The target, an FHA domain-containing protein from Planctomycetota: MIRITLLENDREVPREFPADVVTVGRSSENALEIKESSISRLHCEIAFVGGKAMLINHAKTNGTLVNGKLVGEAMLKAGDEILIGRVKLRFDGASEGAVPPAVGKGGAGGSGTRKKALHRRRRD

The starting binder, a 115-residue nanobody: QVQLVESGGGLVQAGGSLRLSCAASGFTSPATLMYWYRQAPGKEREWVAAIFRLLGIKEYADSVKGRFTISRDNAKNTVYLQMNSLKPEDTAVYYCYVVQGGEYWGQGTQVTVSA

Co-folded model of the target and the binder:
């Protein structure tokens, strides 16, 4: 379970992903799809393996910042802020019980990515 | 064309060893981040090991710690999984998985461990 909150100007949108690996980007093939022109089609990857949360940057243009620092790869802890283009995320934590990455590309009627996690919740 | 090709699977007796290879080709940047997964008959695919390039971190599933070692040969653009002290429970198809310009799976290599 990887937990990420999208931070808007005046609200938070929590997301949960029962996945070992969450890809983040503009493309519908990502587990976390964000339709925002300032981020890459595949912008970054967040993995929880071996009890550790790791972020890997895949963006070429705007990069990925963790707590204001540009990174290629970073270990994450709960509360860390992630900036991708104009989009701000908070890493809320991770726990065991994840599902492996989906096999293949996006399919008929939608993406083959896991952007619809096992359980979807919103925080007010 | 991006390709991941696993090799080195086979039949081995319990207590034996195998070394798996995952050769990566067709990536526009170095494909140095790699995960190993496995899928046993009738089970969900599960994570086994990972190697992270920049921090030099290697991680293992609890079930394989101390028996499996992940490593990398930069000259061959290949990642290895050395599997020692094999158990029948390690019987599975082993896959490599990479995120690099997209998400990619190899075709898999069968490992069978007989009692």
């Amino acid at each position: 379970m990887i937990r990420i909150t999208l931070l808007e100007n005046d609200r938070e949108v929590p997301r949960e992903f029962p996945a070992d690996v969450v890809t983040v980007g503009r493309s519908s093939e990502n587990a976390l799809e964000i339709k925002e022109s300032s981020i890459s089609r595949l912008h970054c990857e967040i993995a929880f393996v071996g009890g550790k949360a790791m972020l890997i940057n895949h963006a070429k243009t705007n990069g990925t910042l963790v707590n204001g620092k540009l990174v290629g790869e970073a270990m994450l802890k709960a509360g860390d802020e992630i900036l991708i283009g104009r989009v701000k995320l908070r890493f809320d934590g991770a726990s065991e019980g994840a599902v492996p990455p989906a096999v293949g590309k996006g399919g008929a009627g939608g993406s083959g990515t896991r952007k619809k996690a096992l359980h979807r919740r919103r925080r007010d | 064309q991006v390709q991941l090709v696993e090799s080195g699977g086979g039949l081995v007796q319990a207590g034996g060893s195998l070394r798996l290879s995952c050769a990566a080709s067709g990536f526009t940047s170095p494909a140095t981040l790699m995960y190993w997964y496995r899928q046993a008959p009738g089970k969900e695919r599960e994570w086994v090991a990972a190697i992270f390039r920049l921090l030099g971190i290697k991680e293992y599933a609890d079930s394989v710690k101390g028996r499996f070692t992940i490593s990398r040969d930069n000259a061959k653009n290949t990642v290895y999984l050395q599997m020692n002290s094999l158990k029948p429970e390690d019987t599975a198809v082993y896959y490599c998985y990479v995120v690099q310009g997209g998400e990619y799976w190899g075709q898999g290599t069968q490992v069978t461990v007989s009692a």

The nanobody began against a sheet of the target, where hydrophobic Val21, Ala47, Val49, Met54 and Ile56 lay among acidic Asp20, Glu45 and Glu73. Its framework also met a loop at target Pro100 and Pro101. Numbering runs sequentially along each chain rather than following an antibody scheme. All structures and outcomes here were predicted by a model, and none was tested experimentally.

## Trial 1: Position 52

Phe52→Thr, in CDR2, was predicted to boost binding. The phenylalanine had covered target Val49, Met54 and Ile56. The small, polar threonine instead hydrogen-bonded to target Glu73, and the pose shifted, bringing binder Thr32 against Ile56. The new bond and seating may have offset the lost hydrophobic contact. This became the baseline.

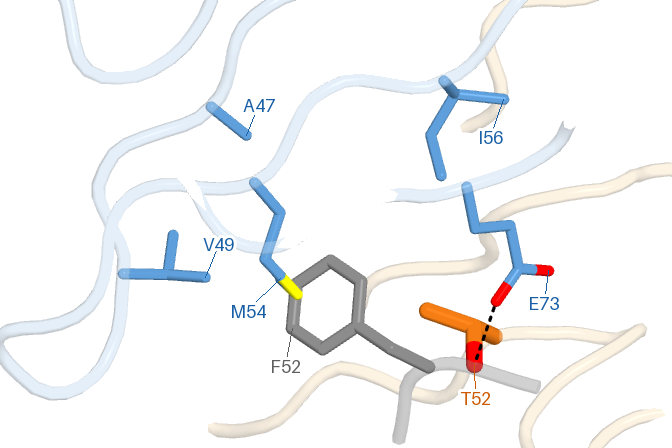
Phe52→Thr near target Val49, Met54, Ile56 and Glu73, with the old side chain gray, the new one orange and target residues blue. Dashes in these pictures mark polar contacts in a single prediction; some don't hold up in repeat predictions, and the text doesn't count them.

## Trial 2: Positions 101 and 103

Gly101→Tyr + Glu103→Lys made the nanobody far less likely to bind, by the model. In CDR3, the glycine had grazed target Leu42 and the glutamate had rested on target Thr23. The variant could not be placed reliably, leaving the effects of added bulk and reversed charge unresolved. Both mutations were dropped.

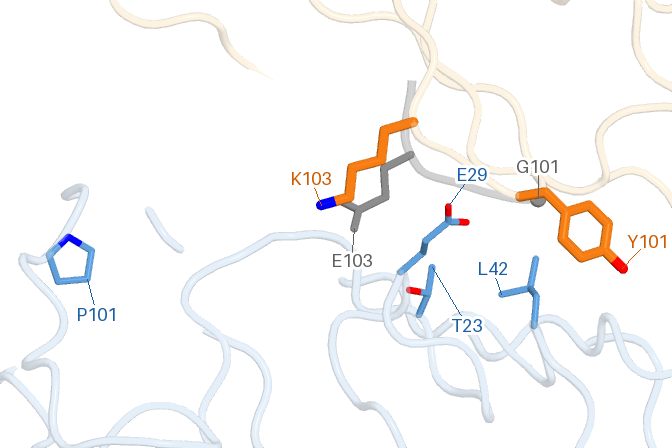
Gly101→Tyr + Glu103→Lys with target Thr23, Glu29, Leu42 and Pro101.

## Trial 3: Position 101

Gly101→Asp diminished predicted binding and was discarded. Aspartate only brushed target Leu42, as glycine had, while binder Leu55 and Tyr97 lost their packing on target Glu73 and Val21, respectively. The loop may need glycine's flexibility here.

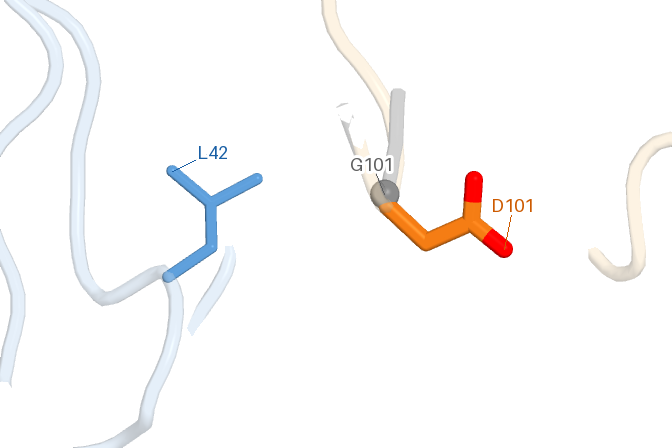
Gly101→Asp beside target Leu42.

## Trial 4: Position 53

With Arg53→Met in CDR2, the model judged binding less likely. The backbone hydrogen bond to target Glu73 survived, but contacts with target Ile56, Gly72 and Pro100 were lost elsewhere. Nothing at position 53 itself explained the decline, and arginine stayed.

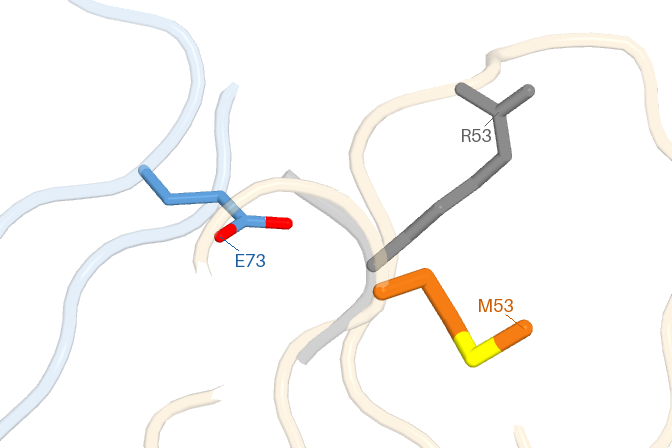
Arg53→Met beside target Glu73.

## Trial 5: Position 99

Val99→Leu was predicted to diminish binding sharply. This CDR3 valine had nestled among target Thr23, Leu42, Glu45 and His58, whereas the leucine variant found no dependable pose. Leucine is just as hydrophobic but reaches farther, so it probably overfilled a snug space. Valine was retained.

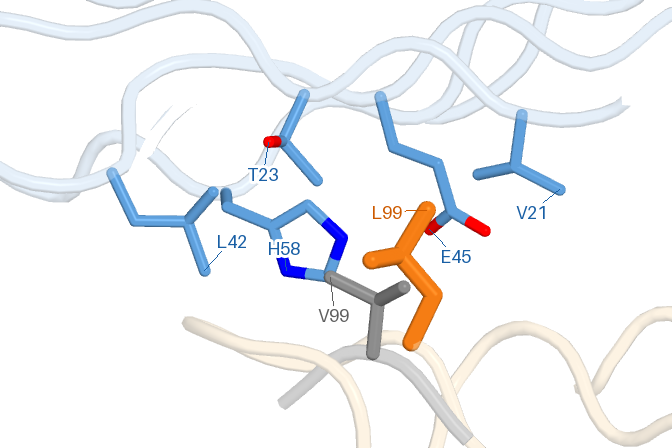
Val99→Leu laid onto the baseline's pose, among target Val21, Thr23, Leu42, Glu45 and His58.

## Trial 6: Position 104

Tyr104→Phe left predicted binding about the same and was not adopted. The CDR3 tyrosine had lain against target Gly112 and Arg114, while phenylalanine merely skimmed Gly112 and Thr113. This glycine-rich stretch is probably mobile and may offer little grip.

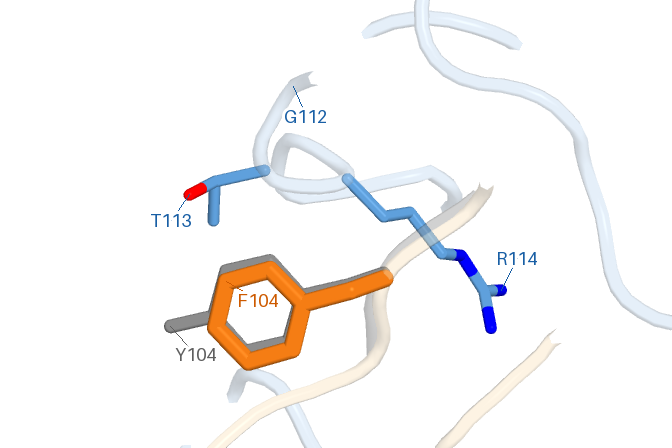
Tyr104→Phe near target Gly112, Thr113 and Arg114.

## Trial 7: Position 100

The model saw little difference with Gln100→Ser. Both polar side chains made only glancing contact from CDR3 with target Leu42 and His58, so shortening glutamine apparently sacrificed little. The baseline stood.

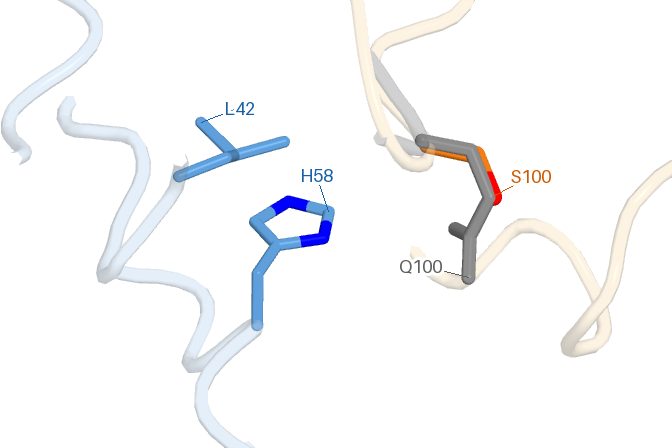
Gln100→Ser near target Leu42 and His58.

## Trial 8: Positions 29 and 100

Ser29→Ile + Gln100→Tyr was less likely to bind, by the model. Position 29, in CDR1, had no lasting target contact in either form, and Tyr100 only grazed target Leu42. Binder Tyr35 gained contact with target Val49, but Thr32 left target Ile56 and Arg53 lost its backbone bond to target Glu73. Neither mutation could be blamed alone, and the pair was set aside.

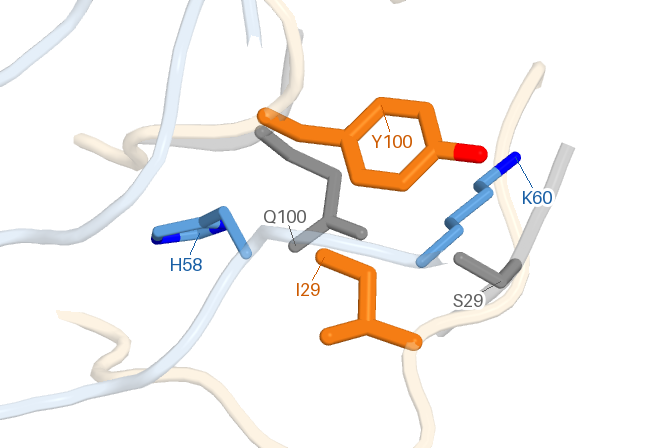
Ser29→Ile + Gln100→Tyr with target His58 and Lys60.

## Trial 9: Position 102

Gly102→Val was predicted to weaken binding. Glycine had lightly touched target Leu42 and Arg114, and valine packed against Glu29 and Arg114. Yet nearby binder residues Tyr97, Val99 and Glu103 lost hold of target Val21, His58 and Thr23, respectively. A branched side chain may have distorted CDR3, trading contacts on the sheet for peripheral ones. Glycine remained.

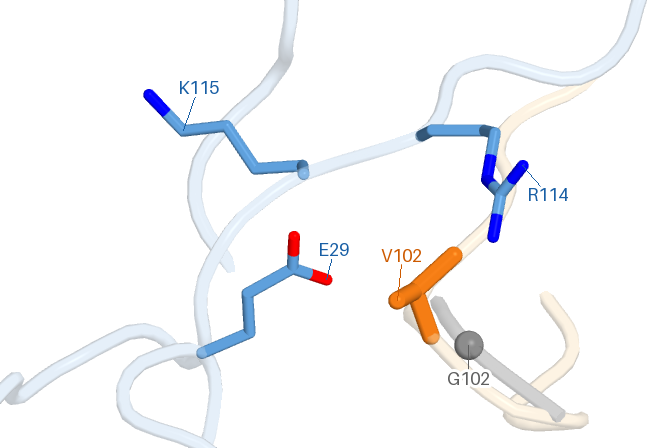
Gly102→Val near target Glu29, Arg114 and Lys115.

## Trial 10: Positions 33 and 100

Leu33→Ala + Gln100→Tyr made binding more likely, by the model. In CDR1, leucine had contacted target Met54 and Ile56. Alanine kept only Ile56, while binder Thr52 and Ile57 moved onto Met54. Tyr100 again just brushed target Leu42.

The smaller residue at 33 may have let CDR2 settle closer, although neither mutation was tested alone. Both joined Thr52 in the new baseline.

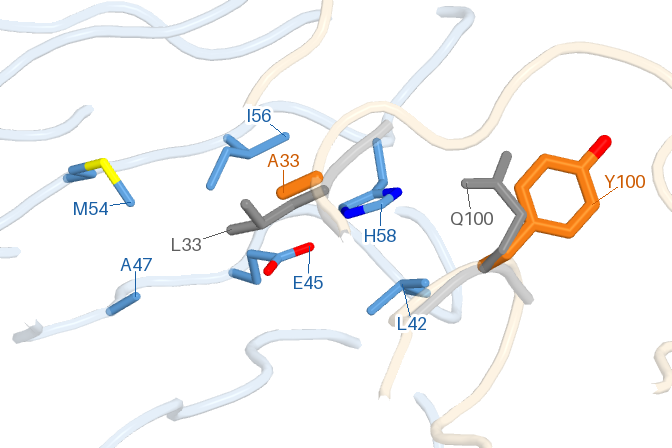
Leu33→Ala + Gln100→Tyr with target Leu42, Glu45, Ala47, Met54, Ile56 and His58.

## Trial 11: Positions 55 and 57

Leu55→Ile + Ile57→Met had little effect on predicted binding. Binder residue 55 kept its packing and backbone bond with target Glu73, and residue 57 still lay on target Met54 and Met75. These similarly sized hydrophobic residues seemed to do the same jobs, and the pair was not kept.

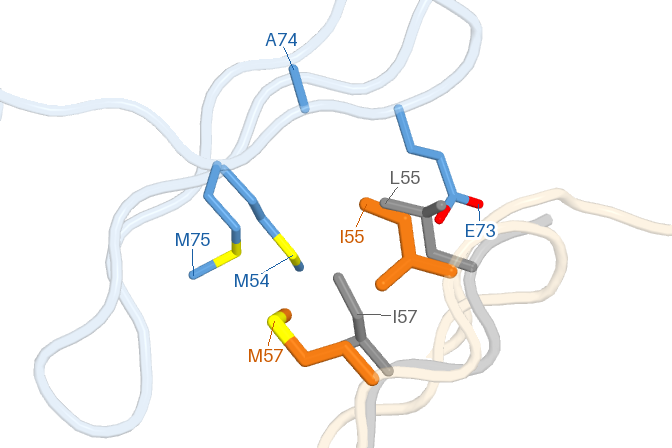
Leu55→Ile + Ile57→Met beside target Met54, Glu73, Ala74 and Met75.

## Trial 12: Position 52

Thr52→Phe, a return to the starting residue, was predicted to boost binding. Threonine's hydrogen bond to target Glu73 gave way to an aromatic ring across target Val49, Met54 and Ile56. The pose shifted, bringing binder Thr32 against Glu73 and Leu55 against target Ala74, while Ile57 left target Met75.

Threonine had been favored in trial 1, when the binder still had Leu33 and Gln100. Leu33 and Phe52 both reach toward Ile56, so alanine at 33 plausibly relieved crowding around the ring. The baseline now carried Ala33, Phe52 and Tyr100.

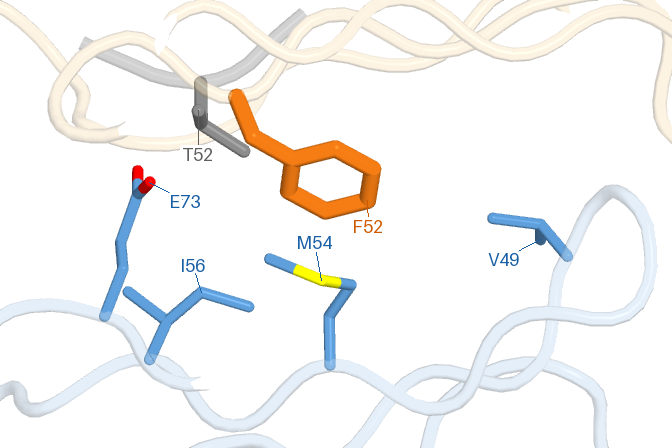
Thr52→Phe near target Val49, Met54, Ile56 and Glu73.

## Trial 13: Position 35

After Tyr35→Asn, the nanobody was much less likely to bind, by the model. This CDR1 tyrosine had packed on target Val21 and Ala47 while hydrogen-bonding to Glu45. With asparagine, no convincing pose emerged. It can form hydrogen bonds, but probably lacked both the reach and the hydrophobic surface needed here. Tyrosine stayed.

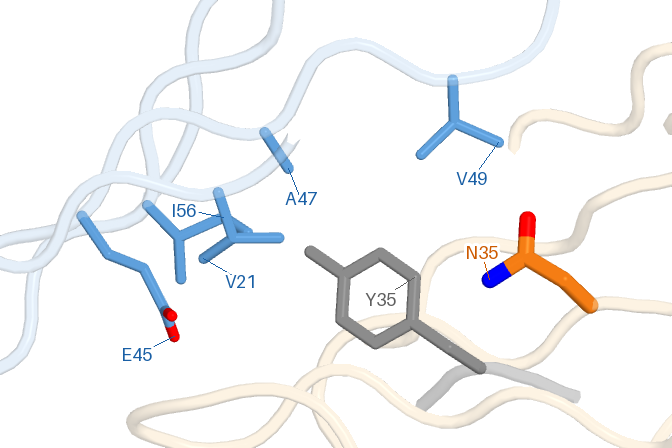
Tyr35→Asn with target Val21, Glu45, Ala47, Val49 and Ile56.

## Trial 14: Position 103

Predicted binding held steady with Glu103→Gln. Glutamine kept the contact with target Thr23 and added a hydrogen bond to the backbone of target Glu29. The negative charge therefore seemed dispensable, but the extra bond brought no clear gain, and the baseline was unchanged.

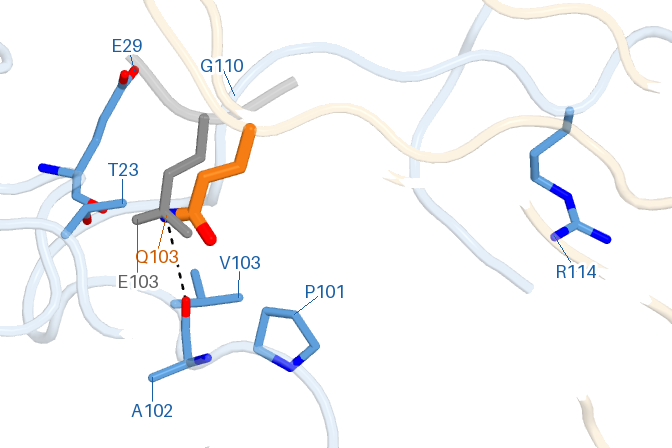
Glu103→Gln near target Thr23, Glu29, Pro101 and Arg114.

## Trial 15: Position 53

Arg53→Leu was about as likely to bind as the baseline, by the model, and was not adopted. The backbone bond to target Glu73 persisted, while binder Thr32 exchanged its packing on Ile56 and Glu73 for a hydrogen bond to Glu73. A backbone bond needs no particular side chain, though that leaves unexplained why methionine fared worse on an earlier baseline.

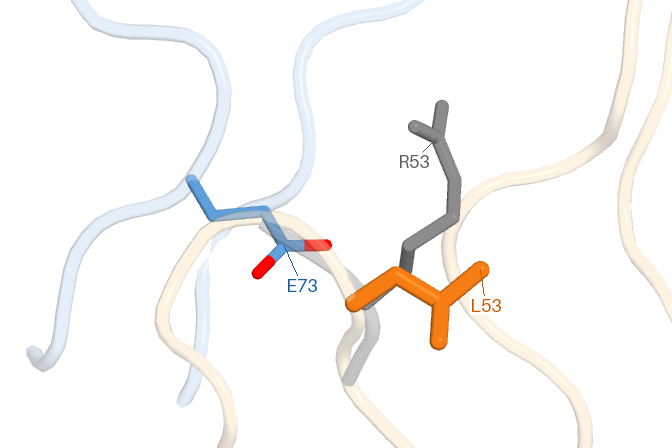
Arg53→Leu beside target Glu73.

## Trial 16: Position 104

Tyr104→Phe, tried on the updated baseline, again made no real difference to predicted binding. Tyrosine now had no consistent target contact, and phenylalanine rested on target Gly106. Such changeable partners suggest a loosely held edge of the interface. Tyrosine was kept.

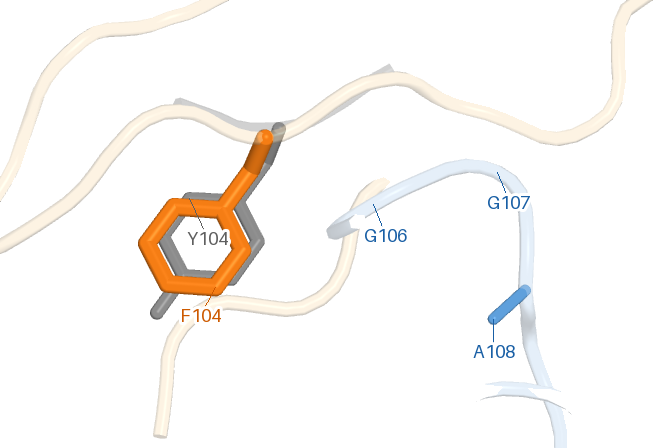
Tyr104→Phe near target Gly106, Gly107 and Ala108.

## Trial 17: Positions 55 and 104

Leu55→Tyr + Tyr104→Gly was predicted to diminish binding. Leucine had packed on target Glu73 and Ala74 and made a backbone bond to Glu73, all of which tyrosine lost. Position 104 had no stable contact before or after. The pose shifted, pulling binder Leu54 off target Gly72 and Glu103 off target Thr23. The bulky ring at 55 may have fitted poorly, but glycine could also have loosened CDR3. Both were rejected.

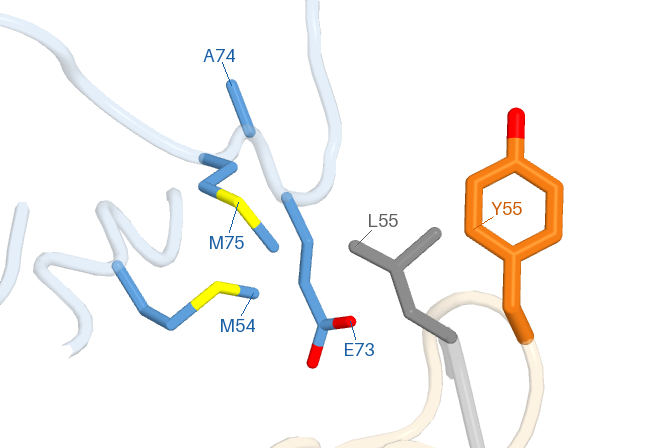
Leu55→Tyr beside target Met54, Glu73, Ala74 and Met75.

## What the predictions favor

The best design came from trial 12 and differed from the start only by Leu33→Ala + Gln100→Tyr. By the model, it was far more likely to bind than the starting nanobody, and its interface was predicted with confidence.

Its sequence: QVQLVESGGGLVQAGGSLRLSCAASGFTSPATAMYWYRQAPGKEREWVAAIFRLLGIKEYADSVKGRFTISRDNAKNTVYLQMNSLKPEDTAVYYCYVVYGGEYWGQGTQVTVSA

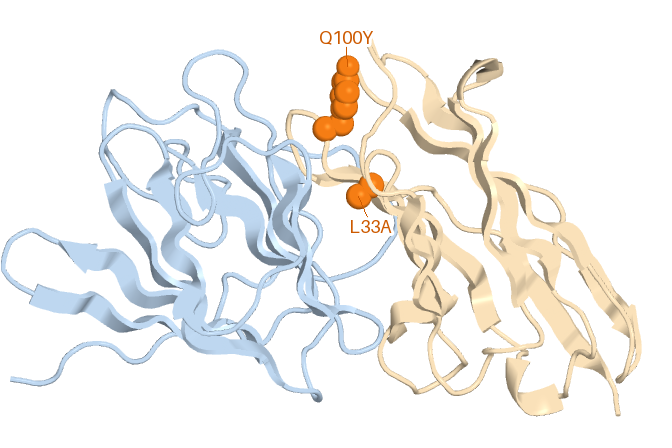
The whole final complex, with the target pale blue, the binder pale orange and side chains that differ from the start as orange spheres.

The predictions favor a binder that covers the sheet's hydrophobic residues without crowding them. Tyr35 supplies a ring for target Val21 and Ala47 and a hydroxyl for Glu45, while compact Val99 fits between target Thr23, Leu42, Glu45 and His58. Phe52 covers target Val49, Met54 and Ile56, and was preferred once small Ala33 and Tyr100 were present.

Around this core, the backbone of binder residues 53 to 55 bonds to target Glu73, with leucine or isoleucine suiting position 55. Binder Tyr37 bonds to target Asp20, Glu59 forms a salt bridge with target Lys52, and aromatic Trp47, Tyr97 and Trp105 add packing, though none of these five was varied.

The predictions argue against shrinking Tyr35, enlarging Val99 or replacing the glycines at binder positions 101 and 102, and they offer little reward for new contacts with the target's glycine-rich tail.